Student: What surface does this 78-residue minibinder cover on its target, the antitoxin Xre/MbcA/ParS-like toxin-binding domain-containing protein from Burkholderiales?

Target: MATPRIPEKKPARPAARAARPHIGTNGIGAWPDDLALFMQLDPIAQSREIRTGLESNIIGRVAAEVLKTSVQSLLAYLRIPSSTVTRKLAAGERLSSGESDRVSRVLLVHAHAADVFESRDIAAQWMQAPHAELGGESPVAMLDTQTGYDAVQRILQRIEYGVGV

Starting binder: SPSEAVSLRGLRAILVTLYEDFTDMGMPKEAELIVENVKKLWGGTKEERKAAQKILKKYYDLMLPFQKKALNLMFAEV

Co-folded model of the target and the binder:
């Protein structure tokens, strides 16, 4: 149903077209929110969004909908002070580029893990489980650095291709 | 059925993690037994699935939550 907007038109076709990152085309399950939009961007566009800073409310969404854990746990994993995020939420301020980079790594690793395990819930639990190759750290706790991200992605590649058994 | 609850690719990923974890705990024979019985749970006959479930329950408490979740999806279909 095409309805005009206030003050006028451009009816909000669902997930309307910004061109190729449109959710309804190849989206990860037709998610009509910020997470789905970000995940459908190509890497160059994702990099630009990270530099601009993700909206601070994404923290709560990632904690609840991606990892199924508390905001406090997510911030502890990423080594982001909770007072910083509380202040930014109250002020409507965006995350810094560094904070956004850490959050984006959570999203990217979860998407890969969900593909490997073919389950979003199993992927979220895997990301929070201790892993011997990570010295007993969880995959998500390694994502505050690029080196940790690379190590986690190598583990997923190994699991995906079944090497070692 | 268990094979509808967990896809073949998802199964293989879980099997890799179980095999590695039990081997790292010094239980390589148990790792092999677990892998064999998870395969039977997934795709075996009704009798094979019931037998596999009984065996796997012996090791269940040593598994990680994500591994337990995958097994529970299959157990619900036995």
């Amino acid at each position: 149903m095409a309805t005009p907007r206030i003050p006028e038109k451009k009816p909000a076709r669902p997930a309307a077209r910004a061109a190729r990152p449109h959710i309804g085309t190849n989206g990860i399950g037709a998610w009509p929110d910020d997470l789905a939009l970000f995940m459908q961007l190509d890497p160059i566009a994702q990099s630009r969004e990270i530099r601009t800073g993700l909206e601070s409310n994404i923290i709560g969404r990632v904690a609840a909908e991606v990892l199924k854990t508390s905001v406090q746990s997510l911030l502890a994993y990423l080594r982001i002070p909770s007072s910083t995020v509380t202040r930014k939420l109250a002020a409507g301020e965006r995350l810094s580029s560094g904070e956004s980079d850490r959050v984006s790594r959570v999203l990217l690793v979860h998407a890969h893990a969900a593909d490997v395990f073919e389950s979003r819930d199993i992927a979220a639990q895997w990301m929070q489980a201790p892993h011997a190759e990570l010295g007993g750290e969880s995959p998500v706790a390694m994502l505050d650095t690029q080196t940790g991200y690379d190590a986690v992605q190598r583990i997923l590649q190994r699991i995906e291709y079944g090497v070692g058994v | 059925s268990p094979s509808e609850a967990v896809s073949l690719r998802g199964l293989r990923a879980i099997l890799v993690t179980l095999y590695e974890d039990f081997t790292d705990m010094g239980m390589p024979k148990e790792a092999e037994l677990i892998v064999e019985n998870v395969k039977k749970l997934w795709g075996g006959t009704k009798e094979e699935r019931k037998a596999a479930q009984k065996i796997l329950k012996k090791y269940y408490d040593l598994m990680l939550p994500f591994q337990k979740k995958a097994l529970n999806l299959m157990f619900a279909e036995v």

Tutor: It covers a patch of helices and loops toward the target's C-terminus, with both hydrophobic and charged side chains. Nothing here is measured: the structures and all effects on binding are predictions. Each candidate is compared with the template, the best design so far.

Student: Is the binder with Arg9 to Lys going to bind worse?

Tutor: No, it is predicted to bind better, and it becomes the template. In the binder's first helix, Lys9 keeps the salt bridge and backbone hydrogen bond to target Asp115 and still rests against Glu118. Arginine's salt bridges to target Glu118 and Glu160 are absent in this candidate, so the contacts don't explain the gain.

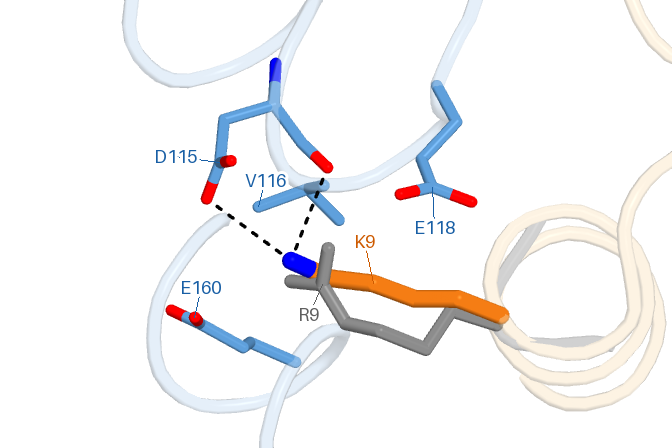
Arg9 to Lys, with the old side chain gray, the new one orange, and target Asp115, Val116, Glu118 and Glu160 blue. Throughout, dashed lines are the polar contacts of just the one model drawn; the text counts only contacts that most of the models share.

Student: Is binding diminished by Thr17 to Met?

Tutor: Yes, predicted binding is greatly diminished. This first-helix threonine sits against target Phe117 and Ile159. Methionine keeps both and also reaches His131, but its length may be hard to accommodate.

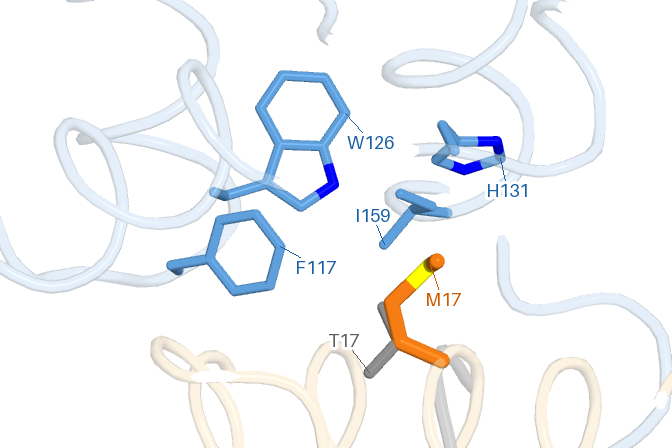
Thr17 to Met, with target Phe117, Trp126, His131 and Ile159.

Student: Is Phe66 to Trp worth pursuing?

Tutor: No, it is expected to bind far worse. From the fourth helix, Phe66 nestles among target Phe117, Ile122, Gln125, Trp126 and Ala129. Tryptophan loses Ala129, and binder Lys69 loses touch with target Asp121 and Ile122, suggesting that the larger ring disturbs nearby packing.

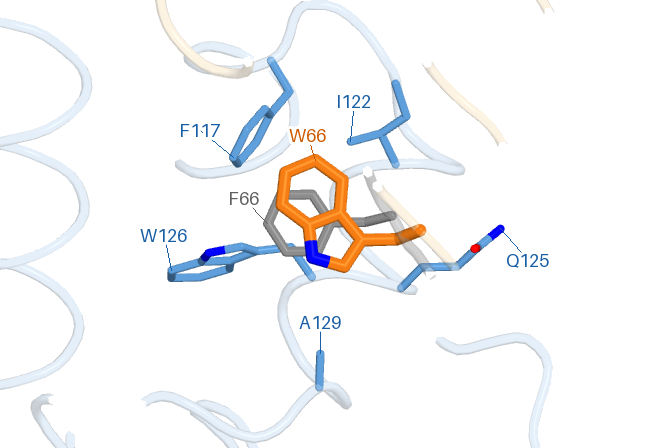
Phe66 to Trp, with target Phe117, Ile122, Trp126 and Ala129.

Student: Is Ser7 to Thr likely to strengthen binding?

Tutor: No, it is predicted to be neutral, so serine stays. Either loop residue hydrogen-bonds to target Glu118. Threonine adds packing there, and binder Lys9 now meets target Val116, without evident benefit.

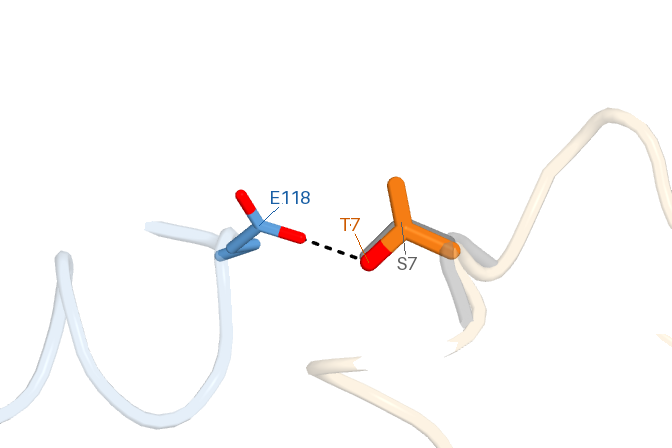
Ser7 to Thr, beside target Glu118.

Student: Will Thr17 to Trp make binding worse?

Tutor: Yes, far worse in the prediction. The binder can't be placed reliably, so its new contacts are unknown. Together with methionine, this suggests limited room beside target Phe117 and Ile159.

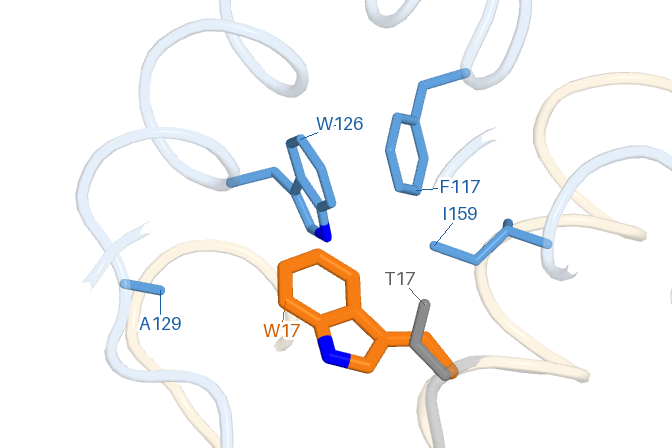
Thr17 to Trp, laid onto the template's pose, with target Phe117, Trp126 and Ile159.

Student: Does Phe66 to Leu diminish binding?

Tutor: Yes, modelled binding falls sharply, and no dependable arrangement emerges. Leucine is hydrophobic too, but probably can't replace the broad ring surface that meets target Phe117 and Trp126.

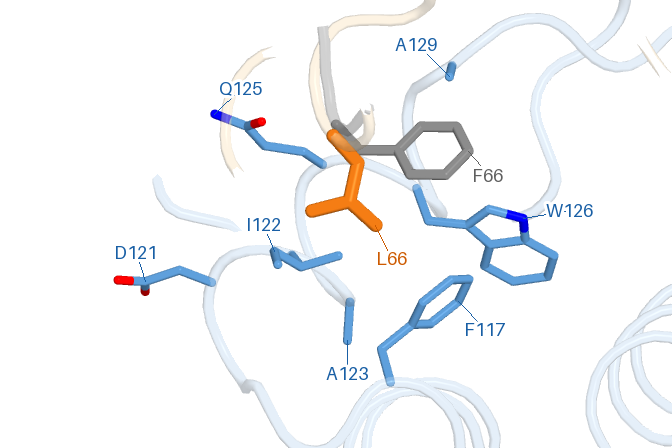
Phe66 to Leu, laid onto the template's pose, with target Phe117, Ile122 and Trp126.

Student: Is the Ala13 to Ser candidate worth pursuing?

Tutor: No, predicted binding is much worse, with the binder's position uncertain. The alanine methyl, on the first helix, lies against target Val116 and Phe117. A hydroxyl there might lose its water without finding a hydrogen-bond partner.

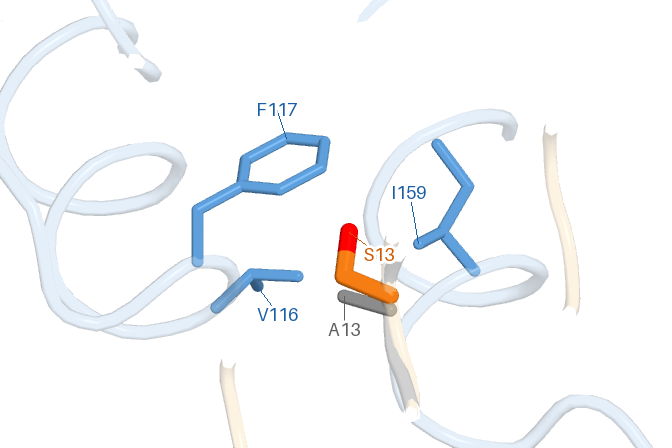
Ala13 to Ser, laid onto the template's pose, with target Val116, Phe117 and Ile159.

Student: Is Ile14 to Val likely to help?

Tutor: No, it is expected to weaken binding. Both side chains reach target Phe117 from the first helix, but valine is one carbon smaller and may cover the ring less fully.

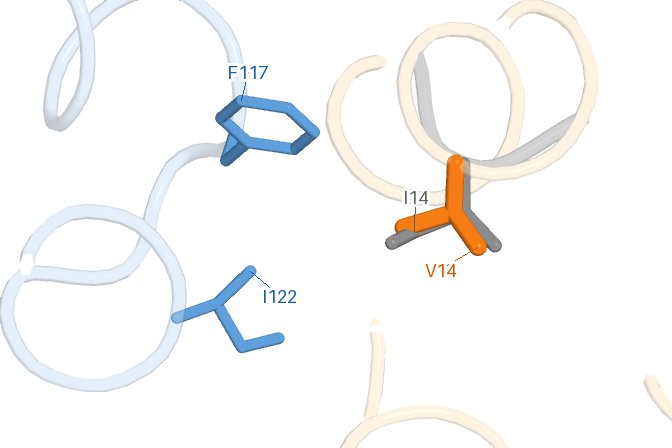
Ile14 to Val, with target Phe117 and Ile122.

Student: Is the Pro65 to Asp candidate going to bind worse?

Tutor: Yes, it is computed to bind far worse, with no trustworthy placement. Pro65 only grazes target Gln125, so contacts explain little. Its rigid ring may help shape the start of the fourth helix and position binder Phe66.

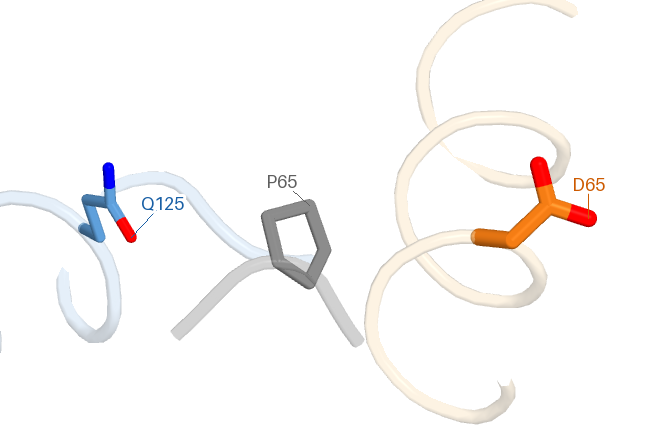
Pro65 to Asp, laid onto the template's pose, near target Gln125.

Student: Is binding diminished with Leu8 to Glu?

Tutor: No, predicted binding is enhanced, and the mutation joins Lys9 in the template. Neither residue makes a lasting contact with the target, so the cause is unclear. Glutamate may suit the start of the first helix, since negative charge often stabilizes a helix's N-terminal end.

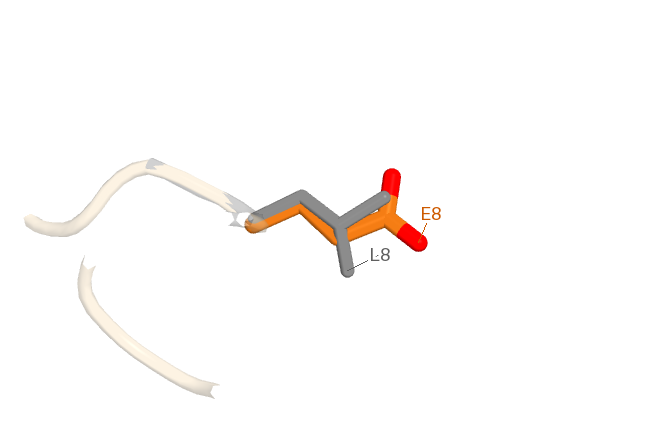
Leu8 to Glu, with no target residue close enough to draw.

Student: Does Ala13 to Leu merit pursuing?

Tutor: No, it is predicted to bind much worse, and its docking is unresolved. Leucine keeps the position nonpolar, but probably overfills the space that alanine occupies against target Val116 and Phe117.

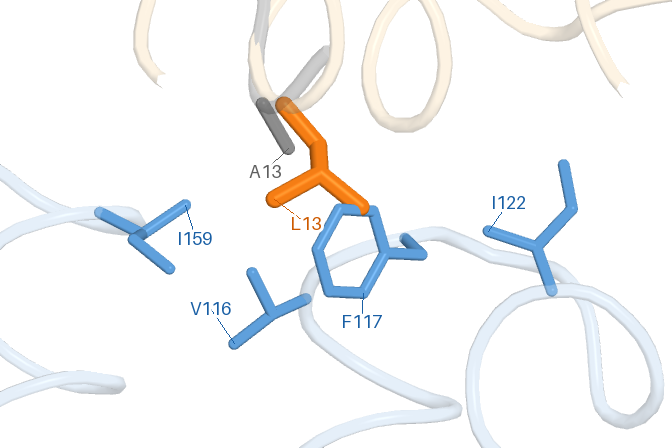
Ala13 to Leu, laid onto the template's pose, with target Val116, Phe117 and Ile159.

Student: Is Glu20 to Asp likely to strengthen binding?

Tutor: No, the computed effect is about neutral, so glutamate stays. The shorter aspartate loses the salt bridge from the first helix to target Arg158, which suggests that this pair contributes little.

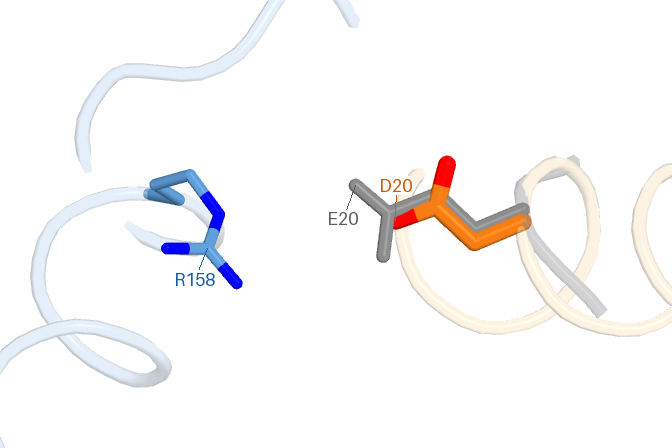
Glu20 to Asp, near target Arg158.

Student: Will the Phe66 to Met candidate bind worse?

Tutor: Yes, far worse by prediction, and without a convincing bound arrangement. A slender, flexible side chain probably fills the space between target Phe117, Ile122 and Trp126 less well than a rigid ring.

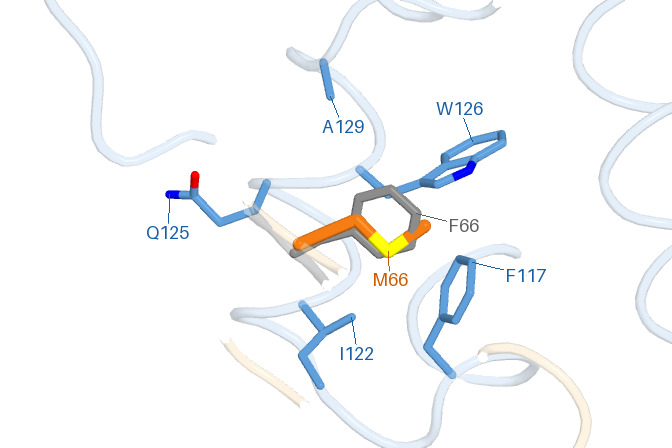
Phe66 to Met, with target Phe117, Ile122, Gln125 and Trp126.

Student: And is binding diminished by Phe66 to Val?

Tutor: Yes, expected binding is greatly diminished, and placement is again uncertain. Valine is presumably too short to span the site from target Phe117 to Ala129, and its branching near the backbone is less favorable in a helix.

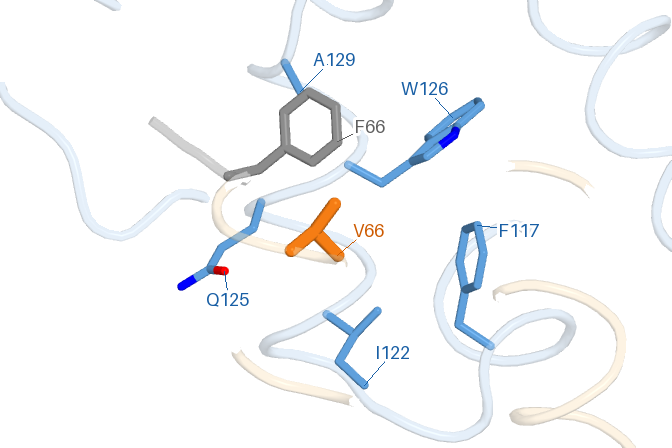
Phe66 to Val, with target Phe117, Trp126 and Ala129.

Student: Is Lys69 to Thr worth pursuing?

Tutor: Yes, it is predicted to bind better, and it enters the template alongside Glu8 and Lys9. On the fourth helix, lysine lies along target Asp121, Ile122 and Gln125. Threonine gives up Asp121, keeps Ile122 and hydrogen-bonds to Gln125. A compact, uncharged side chain may settle here more easily than a long, flexible one.

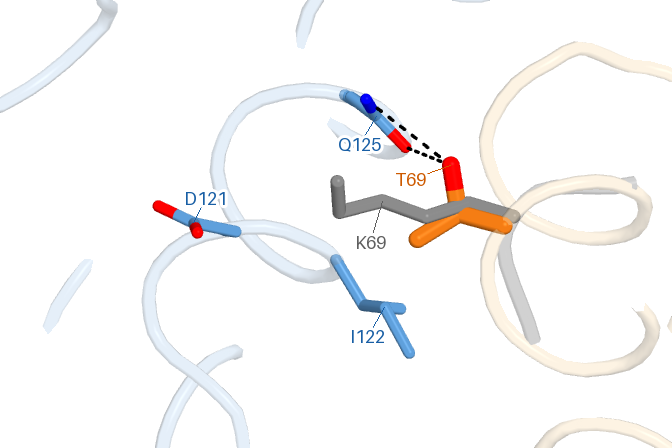
Lys69 to Thr, with target Asp121, Ile122 and Gln125.

Student: Is Thr69 to Ile likely to strengthen binding?

Tutor: No, modelled binding is about the same, so threonine stays. Isoleucine touches target Ile122 and Gln125 without the hydrogen bond. That bond therefore seems dispensable, perhaps because nonpolar packing makes up for it.

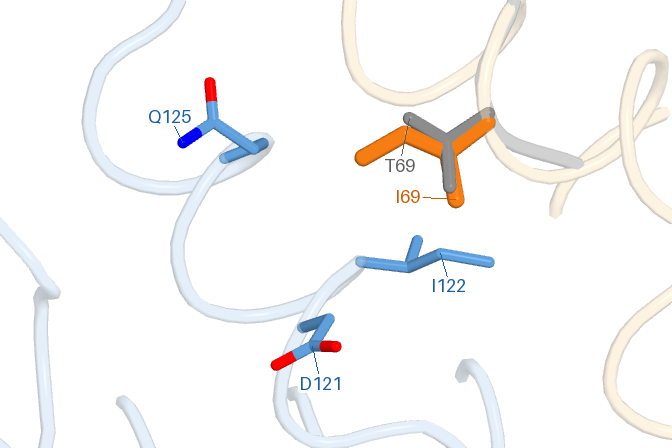
Thr69 to Ile, the old binder laid onto the new pose, with target Asp121, Ile122 and Gln125.

Student: Is Ala13 to Ile going to make binding worse?

Tutor: Yes, the predicted loss is large, and the binder has no reliable position. As with leucine, bulk probably crowds target Val116 and Phe117. Since serine also fares badly, the site seems to need something both small and nonpolar.

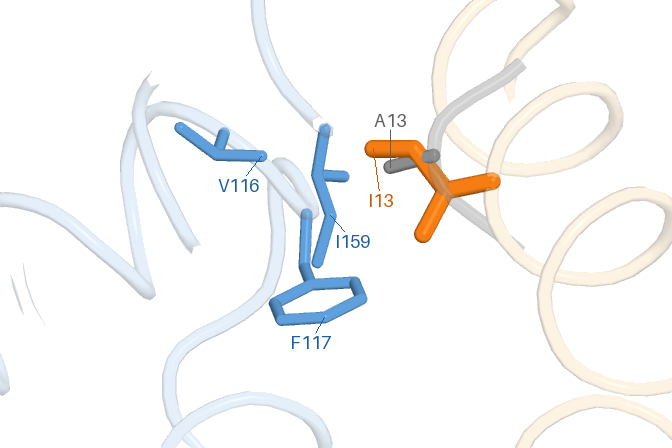
Ala13 to Ile, with target Val116, Phe117 and Ile159.

Student: Is binding diminished by Val16 to Phe?

Tutor: No, it is predicted to be about unchanged, so valine stays. In the template, this first-helix residue touches target Ile159 and Val165. Phenylalanine keeps Ile159 and trades Val165 for Arg158 and Gly162, so there appears to be room for a ring.

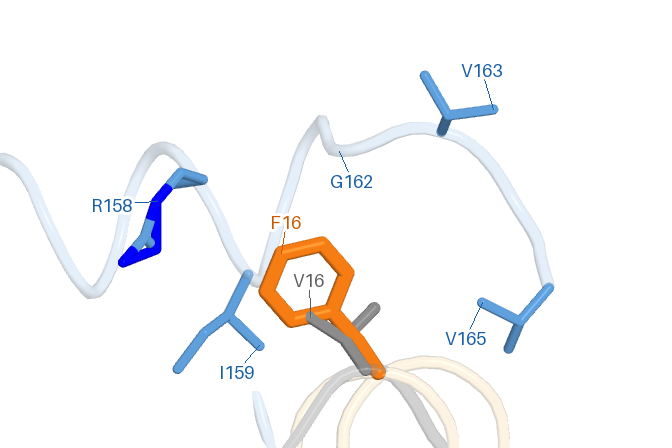
Val16 to Phe, with target Arg158, Ile159, Gly162 and Val165.

Student: Which design is best overall?

Tutor: The one combining Leu8 to Glu, Arg9 to Lys and Lys69 to Thr. It is predicted to bind far better than the start, and its interface is modelled with confidence.

Final binder: SPSEAVSEKGLRAILVTLYEDFTDMGMPKEAELIVENVKKLWGGTKEERKAAQKILKKYYDLMLPFQKTALNLMFAEV

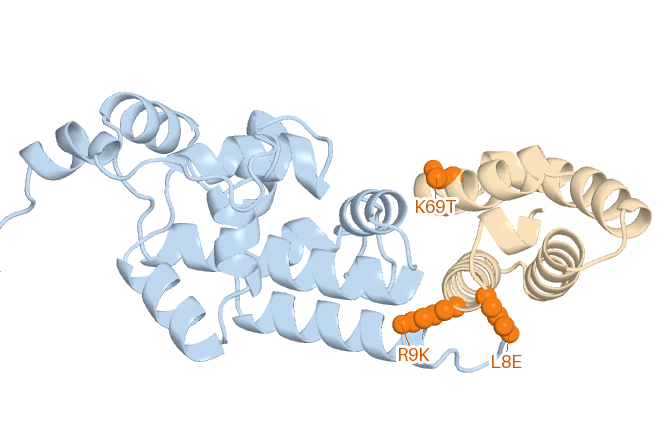
The final complex, target pale blue and binder pale orange, with side chains that differ from the start as orange spheres.

Student: So what does this target want from a binder?

Tutor: The predictions favor a closely fitted hydrophobic core around target Phe117. The binder supplies it with tiny Ala13, Ile14 rather than valine, compact Thr17 and the ring of Phe66, preceded by Pro65. Beside that core, binder Leu15, Val16 and Tyr19 cover target Val165, and binder Leu64 meets target Pro130, though of these only position 16 is varied.

Among the polar positions, they favor Lys9 paired with target Asp115, glutamate at 8 despite its lack of steady contact, and threonine at 69 against target Ile122 and Gln125, where isoleucine does about as well. Positions 7, 16 and 20 each tolerate the one alternative tried. What they argue against is bulk at 13 or 17, a hydroxyl at 13, aspartate at 65, and exchanging Phe66 for either a larger ring or a nonaromatic side chain.